Interviewer: The target is a bacterial thioredoxin family protein.

Its sequence is: MKITILGPGCARCHETHDLVLEVLAENAIEADVEFVTDRGEIDRAGITATPAVIVDERLMVLGRVPRRGEVEGWLVPGKEIDRWWTRKR

The starting minibinder is: SSAAKEFIRIMKGFKKEDRRRIFREIFEILKEKIKEHPPELQELYSRFLRKLERKFEEGRLNPAFVAVLARQVLGKEEFRRVLEELRRLQ

All structures and binding outcomes here are computed predictions, not measurements.

Can the binder changes K5E and A64G be regarded as beneficial?

Designer: No, they are predicted to be detrimental, so both are dropped. Binder K5 and A64 rest against target A28 and A25 respectively, which their replacements hardly reach. Binder Q72 also loses its hydrogen bond to the target's V33 backbone.

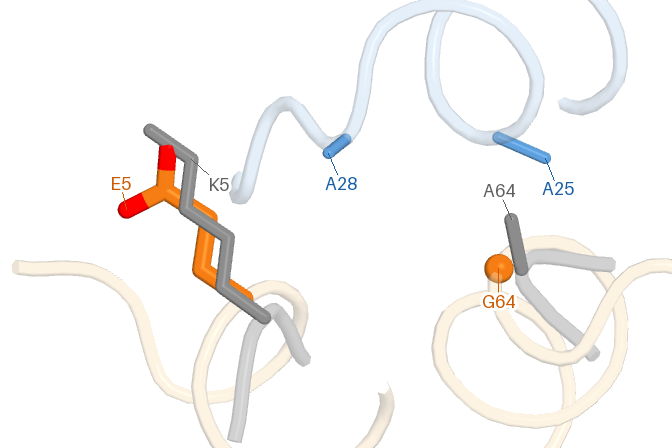
K5E and A64G near target A25 and A28, with old side chains gray, new ones orange and target residues blue. These views use one predicted model apiece and draw its polar contacts as dashes; the text goes by what most predictions agree on, which may be fewer bonds.

Interviewer: Does Q72Y favour or disfavour binding?

Designer: It strongly disfavours predicted binding, so glutamine stays. From binder helix 4, it touches target V33 and bonds to its backbone. Tyrosine leaves no reliable binding pose, perhaps because its ring is too bulky there.

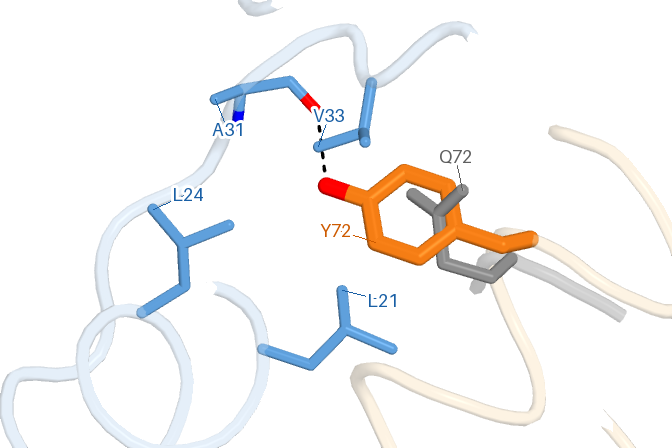
Q72Y beside target L21, L24, A31 and V33.

Interviewer: Is binding preserved, improved or reduced following K5Q?

Designer: Roughly preserved in the prediction, and the change is not adopted. Either side chain lets binder helix 1 lean on target A28. Binder Q72 again loses its backbone bond, which therefore seems dispensable.

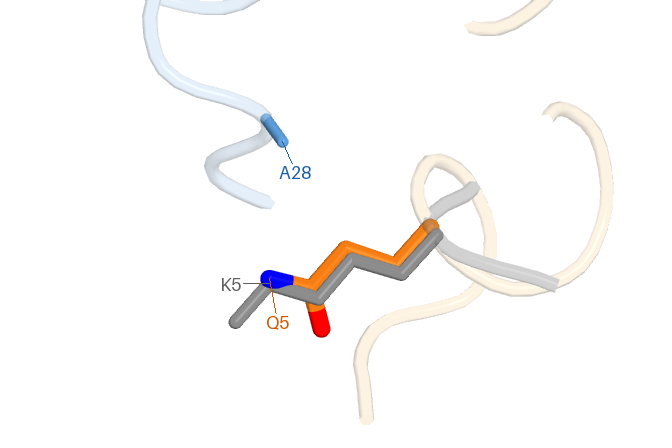
K5Q beside target A28.

Interviewer: Would F14M make a stronger or weaker binder?

Designer: Stronger, as modelled, and it enters the working design. Neither residue makes steady target contact from this loop. Binder Q72 trades its bond to target V33 for bonding and packing with target H17, but the contacts don't explain how methionine helps.

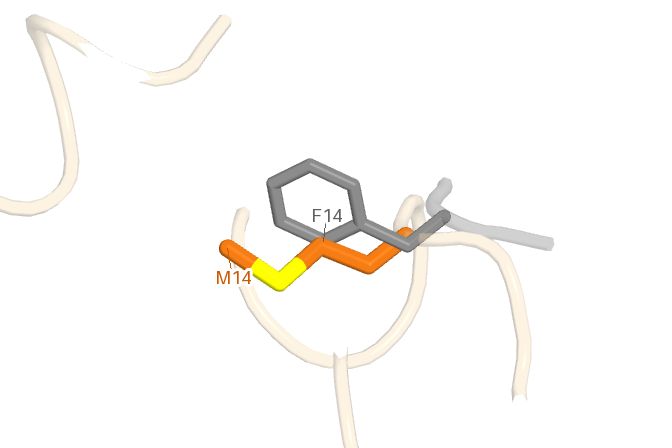
F14M, with no target residue close enough to draw.

Interviewer: How would binding shift with F65V?

Designer: It is predicted to weaken, so phenylalanine stays. Its ring, on binder helix 4, spans target E22, A25 and E26. Valine reaches only A25, probably covering too little of that target helix.

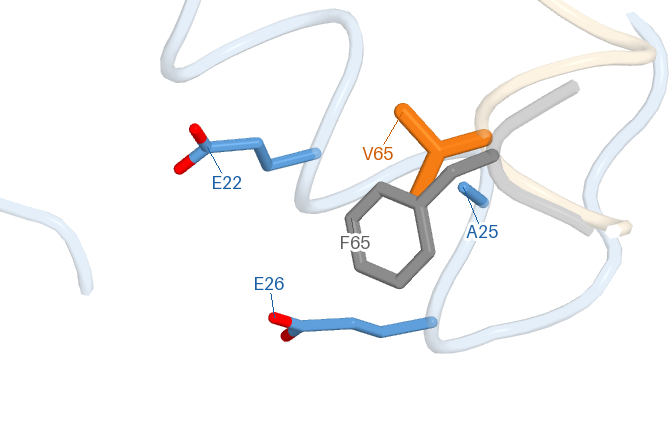
F65V beside target E22, A25 and E26.

Interviewer: Are A3R and K51T beneficial together?

Designer: No, they are predicted to be very detrimental and are discarded. Binder A3 bonds through its backbone to target E30, and binder K51 forms a salt bridge with target D18. The variant has no dependable pose. Losing that charge pair could be responsible, but the changes cannot be separated.

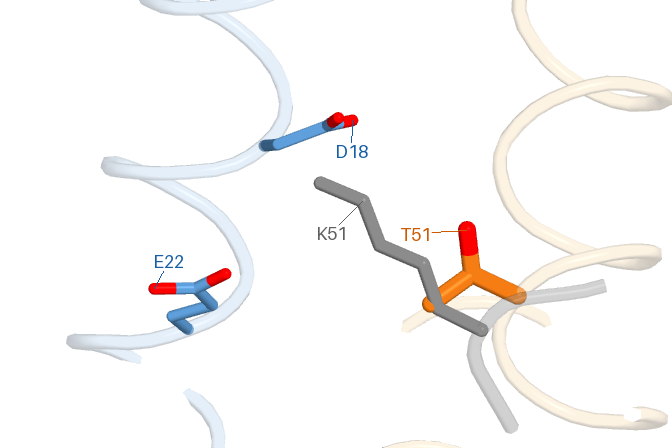
K51T beside target D18 and E22.

Interviewer: Comment on whether L44Y with A64I favours binding.

Designer: The pair heavily disfavours modelled binding, and neither is kept. Binder L44, on helix 3, nestles against target H14, H17 and F35, while binder A64 meets target A25. Enlarging both leaves the binder's placement uncertain, suggesting that at least one site lacks room.

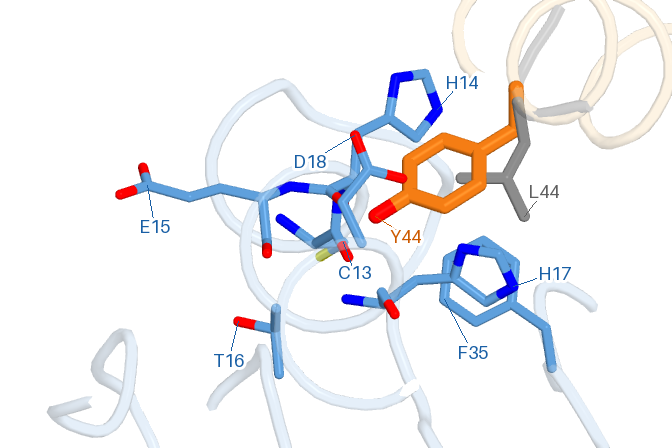
L44Y laid onto the earlier pose, near target H14, H17, D18 and F35.

Interviewer: Does F65K preserve, improve or reduce binding?

Designer: It sharply reduces predicted binding, with no convincing pose, and is rejected. Lysine might seem suited to target E22 and E26, but its charge apparently cannot replace a ring lying across them and A25.

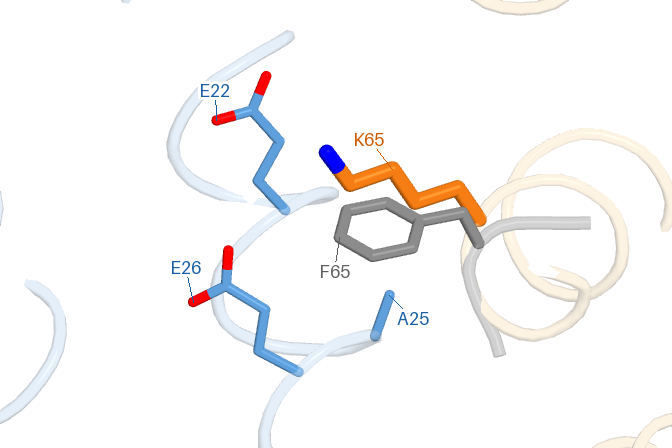
F65K beside target E22, A25 and E26.

Interviewer: With K51N, F65S and Q72W, is the binder stronger or weaker?

Designer: Far weaker by prediction, so none carries forward. No clear pose emerges. The binder gives up the charge facing target D18 and the ring over target A25, and adds bulk where glutamine meets target H17, L21 and V33. Any of these could contribute.

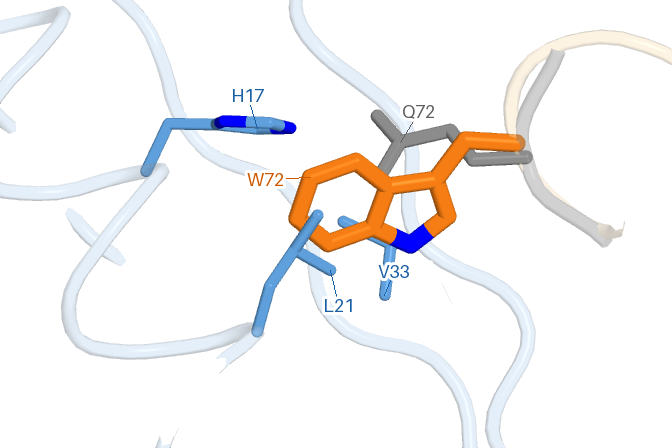
Q72W laid onto the earlier pose, near target H17, L21 and V33.

Interviewer: How would binding shift if the binder took on R71F?

Designer: It is expected to weaken greatly, so arginine stays. From binder helix 4, it forms salt bridges with target E30 and D32. Phenylalanine only grazes D32, and its lack of charge probably suits this acidic patch poorly.

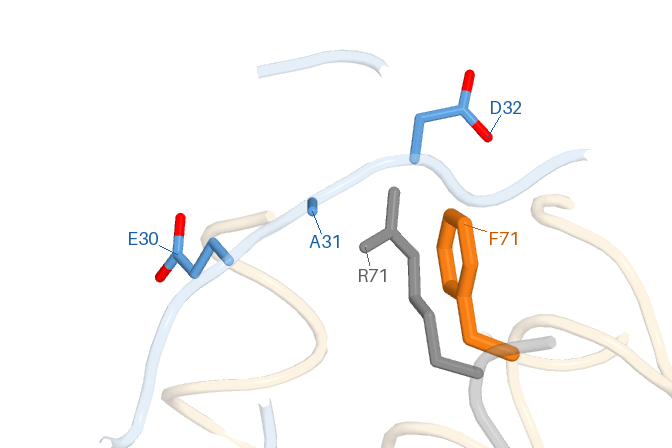
R71F beside target E30, A31 and D32.

Interviewer: Can S2N with F65R be considered beneficial?

Designer: No, predicted binding suffers badly, and both are dropped. Binder S2 hydrogen-bonds to target E30 beforehand, but the variant cannot be placed reliably. This echoes lysine at binder position 65, though S2N may share the blame.

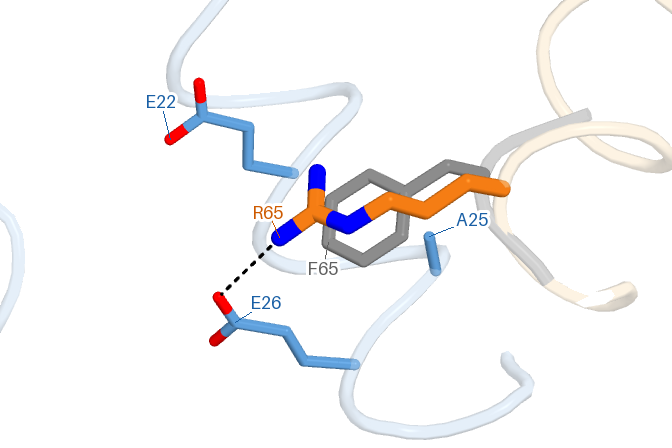
F65R beside target E22, A25 and E26.

Interviewer: Do A3V, K5L and K51I favour or disfavour binding?

Designer: They strongly disfavour computed binding and are set aside, with no trustworthy pose. Binder A3 bonds to target E30, and binder K5 now only brushes target A28. Isoleucine cannot maintain the salt bridge to target D18, a plausible cause that this step does not isolate.

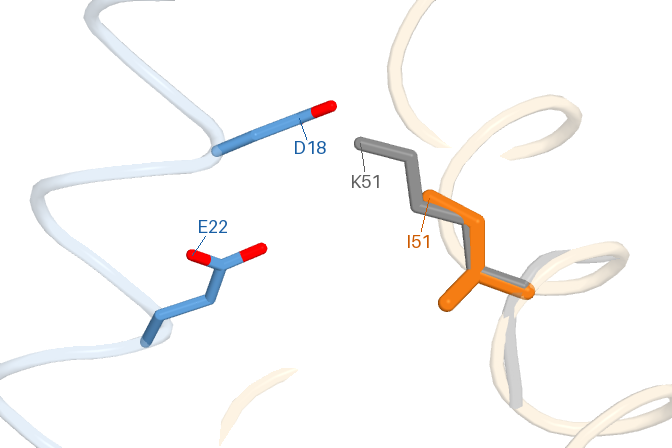
K51I laid onto the earlier pose, near target D18 and E22.

Interviewer: Is binding preserved, improved or reduced following A4V, M14F and F65Y?

Designer: Greatly improved, as predicted, and all three enter the working design. Binder V4 loses alanine's backbone bond to target E30 but packs against both A28 and E30. Binder Y65 still covers target E22 and A25, and now hydrogen-bonds to E26, as its hydroxyl allows. The restored binder F14 makes no steady target contact.

Elsewhere, binder Q72 switches from target H17 back to the V33 backbone, and binder F48 leaves target E22. The added packing and tyrosine's bond are plausible contributors, but no single change can take the credit.

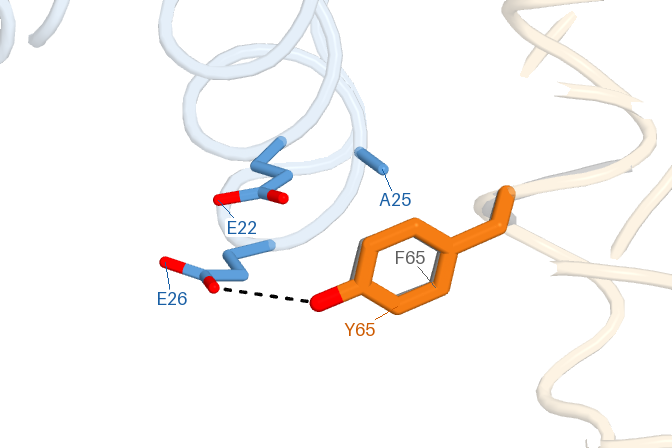
F65Y beside target E22, A25 and E26.

Interviewer: Would V4R with E43V give a stronger or weaker binder?

Designer: Much weaker in the prediction, so neither stays. Binder R4 gains a salt bridge to target E30 and a bond to the I29 backbone, and binder V43 settles against target H14. However, binder positions 4 and 5 lose target A28, binder A3 loses its bond to target E30, and binder V68 loses target L24. The new contacts apparently do not compensate.

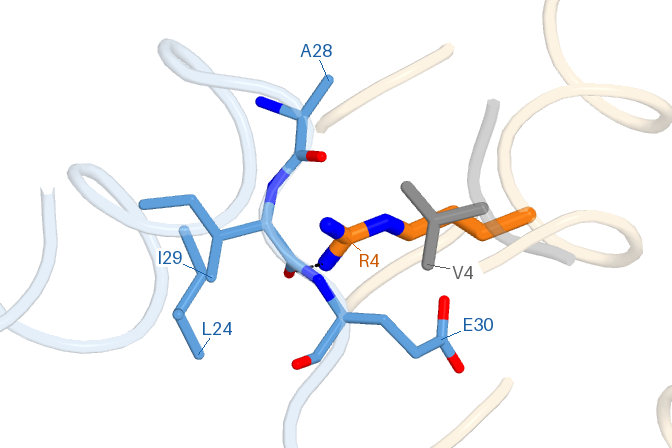
V4R beside target L24, A28, I29 and E30.

Interviewer: How would binding shift with K5Q and L41N?

Designer: It is predicted to strengthen, and both join the working design. On binder helix 3, N41 replaces leucine's packing against target F35 with a hydrogen bond to that strand residue's backbone. Binder Q5 still touches target A28, while binder Q72 moves its bond back to target H17. K5Q alone makes little difference earlier, so L41N is the likelier contributor, although the background differs.

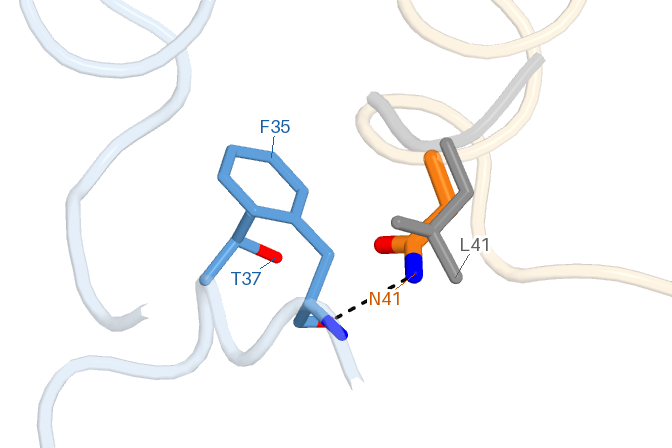
L41N beside target F35 and T37.

Interviewer: Are I8T and R71P beneficial for engaging the target?

Designer: No, they are modelled as detrimental and are not kept. Binder position 8 loses target A28, and position 71 loses its salt bridges to target E30 and D32. Proline may also strain the helix. New contacts elsewhere, including binder K76 against target D32, may soften the loss.

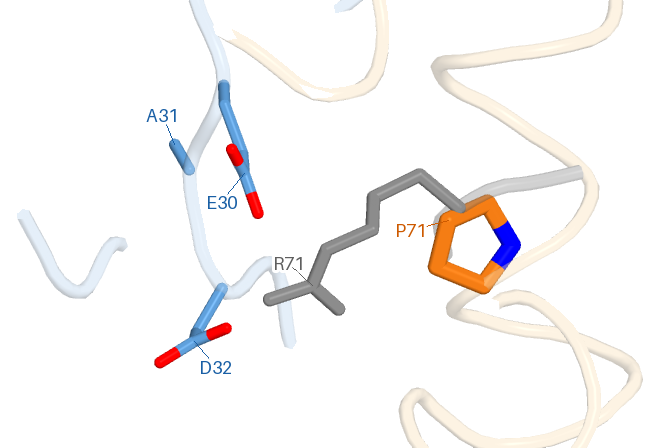
R71P beside target E30, A31 and D32.

Interviewer: Comment on whether V4S favours or disfavours binding.

Designer: It greatly disfavours predicted binding, so valine stays. Serine touches target E30 and bonds to it through the binder backbone, but binder positions 4, 5 and 8 all lose target A28. As in the arginine variant, losing valine seems to loosen helix 1 from that spot.

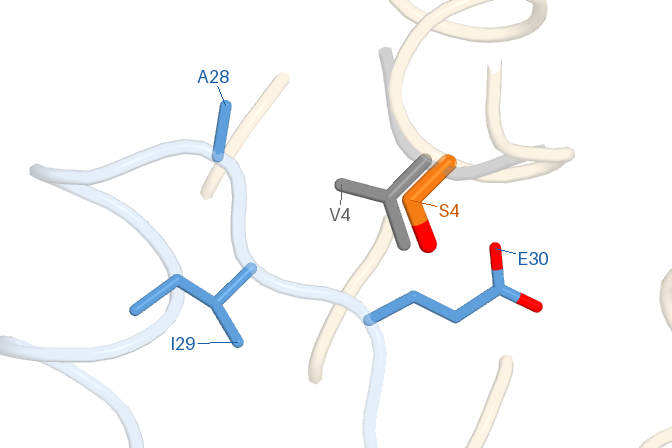
V4S beside target A28, I29 and E30.

Interviewer: Does A3Y preserve, improve or reduce binding?

Designer: Predicted binding is about preserved, and alanine stays. The backbone bond to target E30 survives. Tyrosine adds packing there, and binder N41 gains a bond to target T37, without evident benefit.

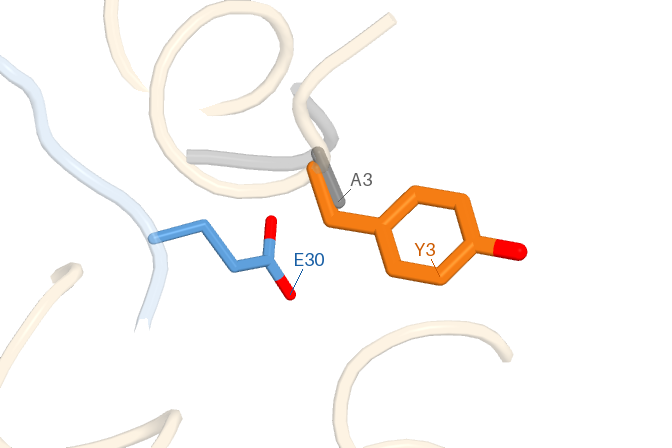
A3Y beside target E30.

Interviewer: Which design comes out best overall?

Designer: The one carrying A4V, K5Q, L41N and F65Y. It is predicted to bind far better than the starting design, with a confidently modelled interface.

Its sequence is: SSAVQEFIRIMKGFKKEDRRRIFREIFEILKEKIKEHPPENQELYSRFLRKLERKFEEGRLNPAYVAVLARQVLGKEEFRRVLEELRRLQ

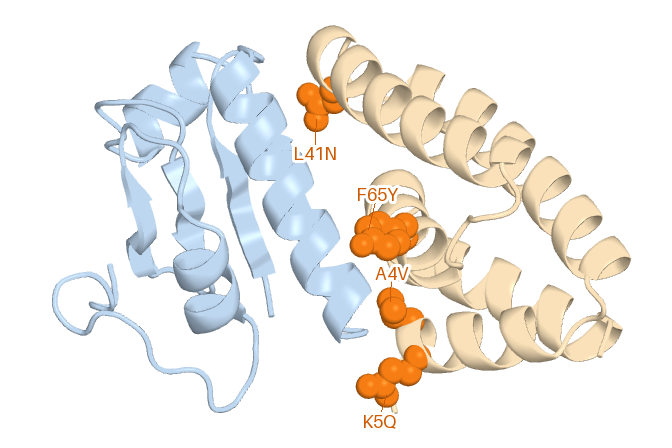
The final complex, with the target pale blue, the binder pale orange and side chains that differ from the start as orange spheres.

Interviewer: What does this target want from a binder?

Designer: The predictions favour close packing along the target helix, flanked by charge pairs. Binder L44, F48, A64 and V68 cover the helix face from target H14 to A25. Binder position 65 does best with an aromatic ring, and tyrosine adds a bond to target E26. Positive side chains at binder 51 and 71 meet target D18 and the E30 and D32 patch respectively, with the clearer evidence for R71.

At the target's A28 loop, the predictions favour a compact hydrophobic residue at binder position 4, supported by Q5 and I8. Amides suit binder 41 and 72, bonding to the target's F35 backbone and H17.

They argue against small or positive residues at binder 65, large aromatics at 71 or 72, and polar replacements for V4. Removing K51 or enlarging L44 and A64 also looks risky, though that evidence comes only from combined changes.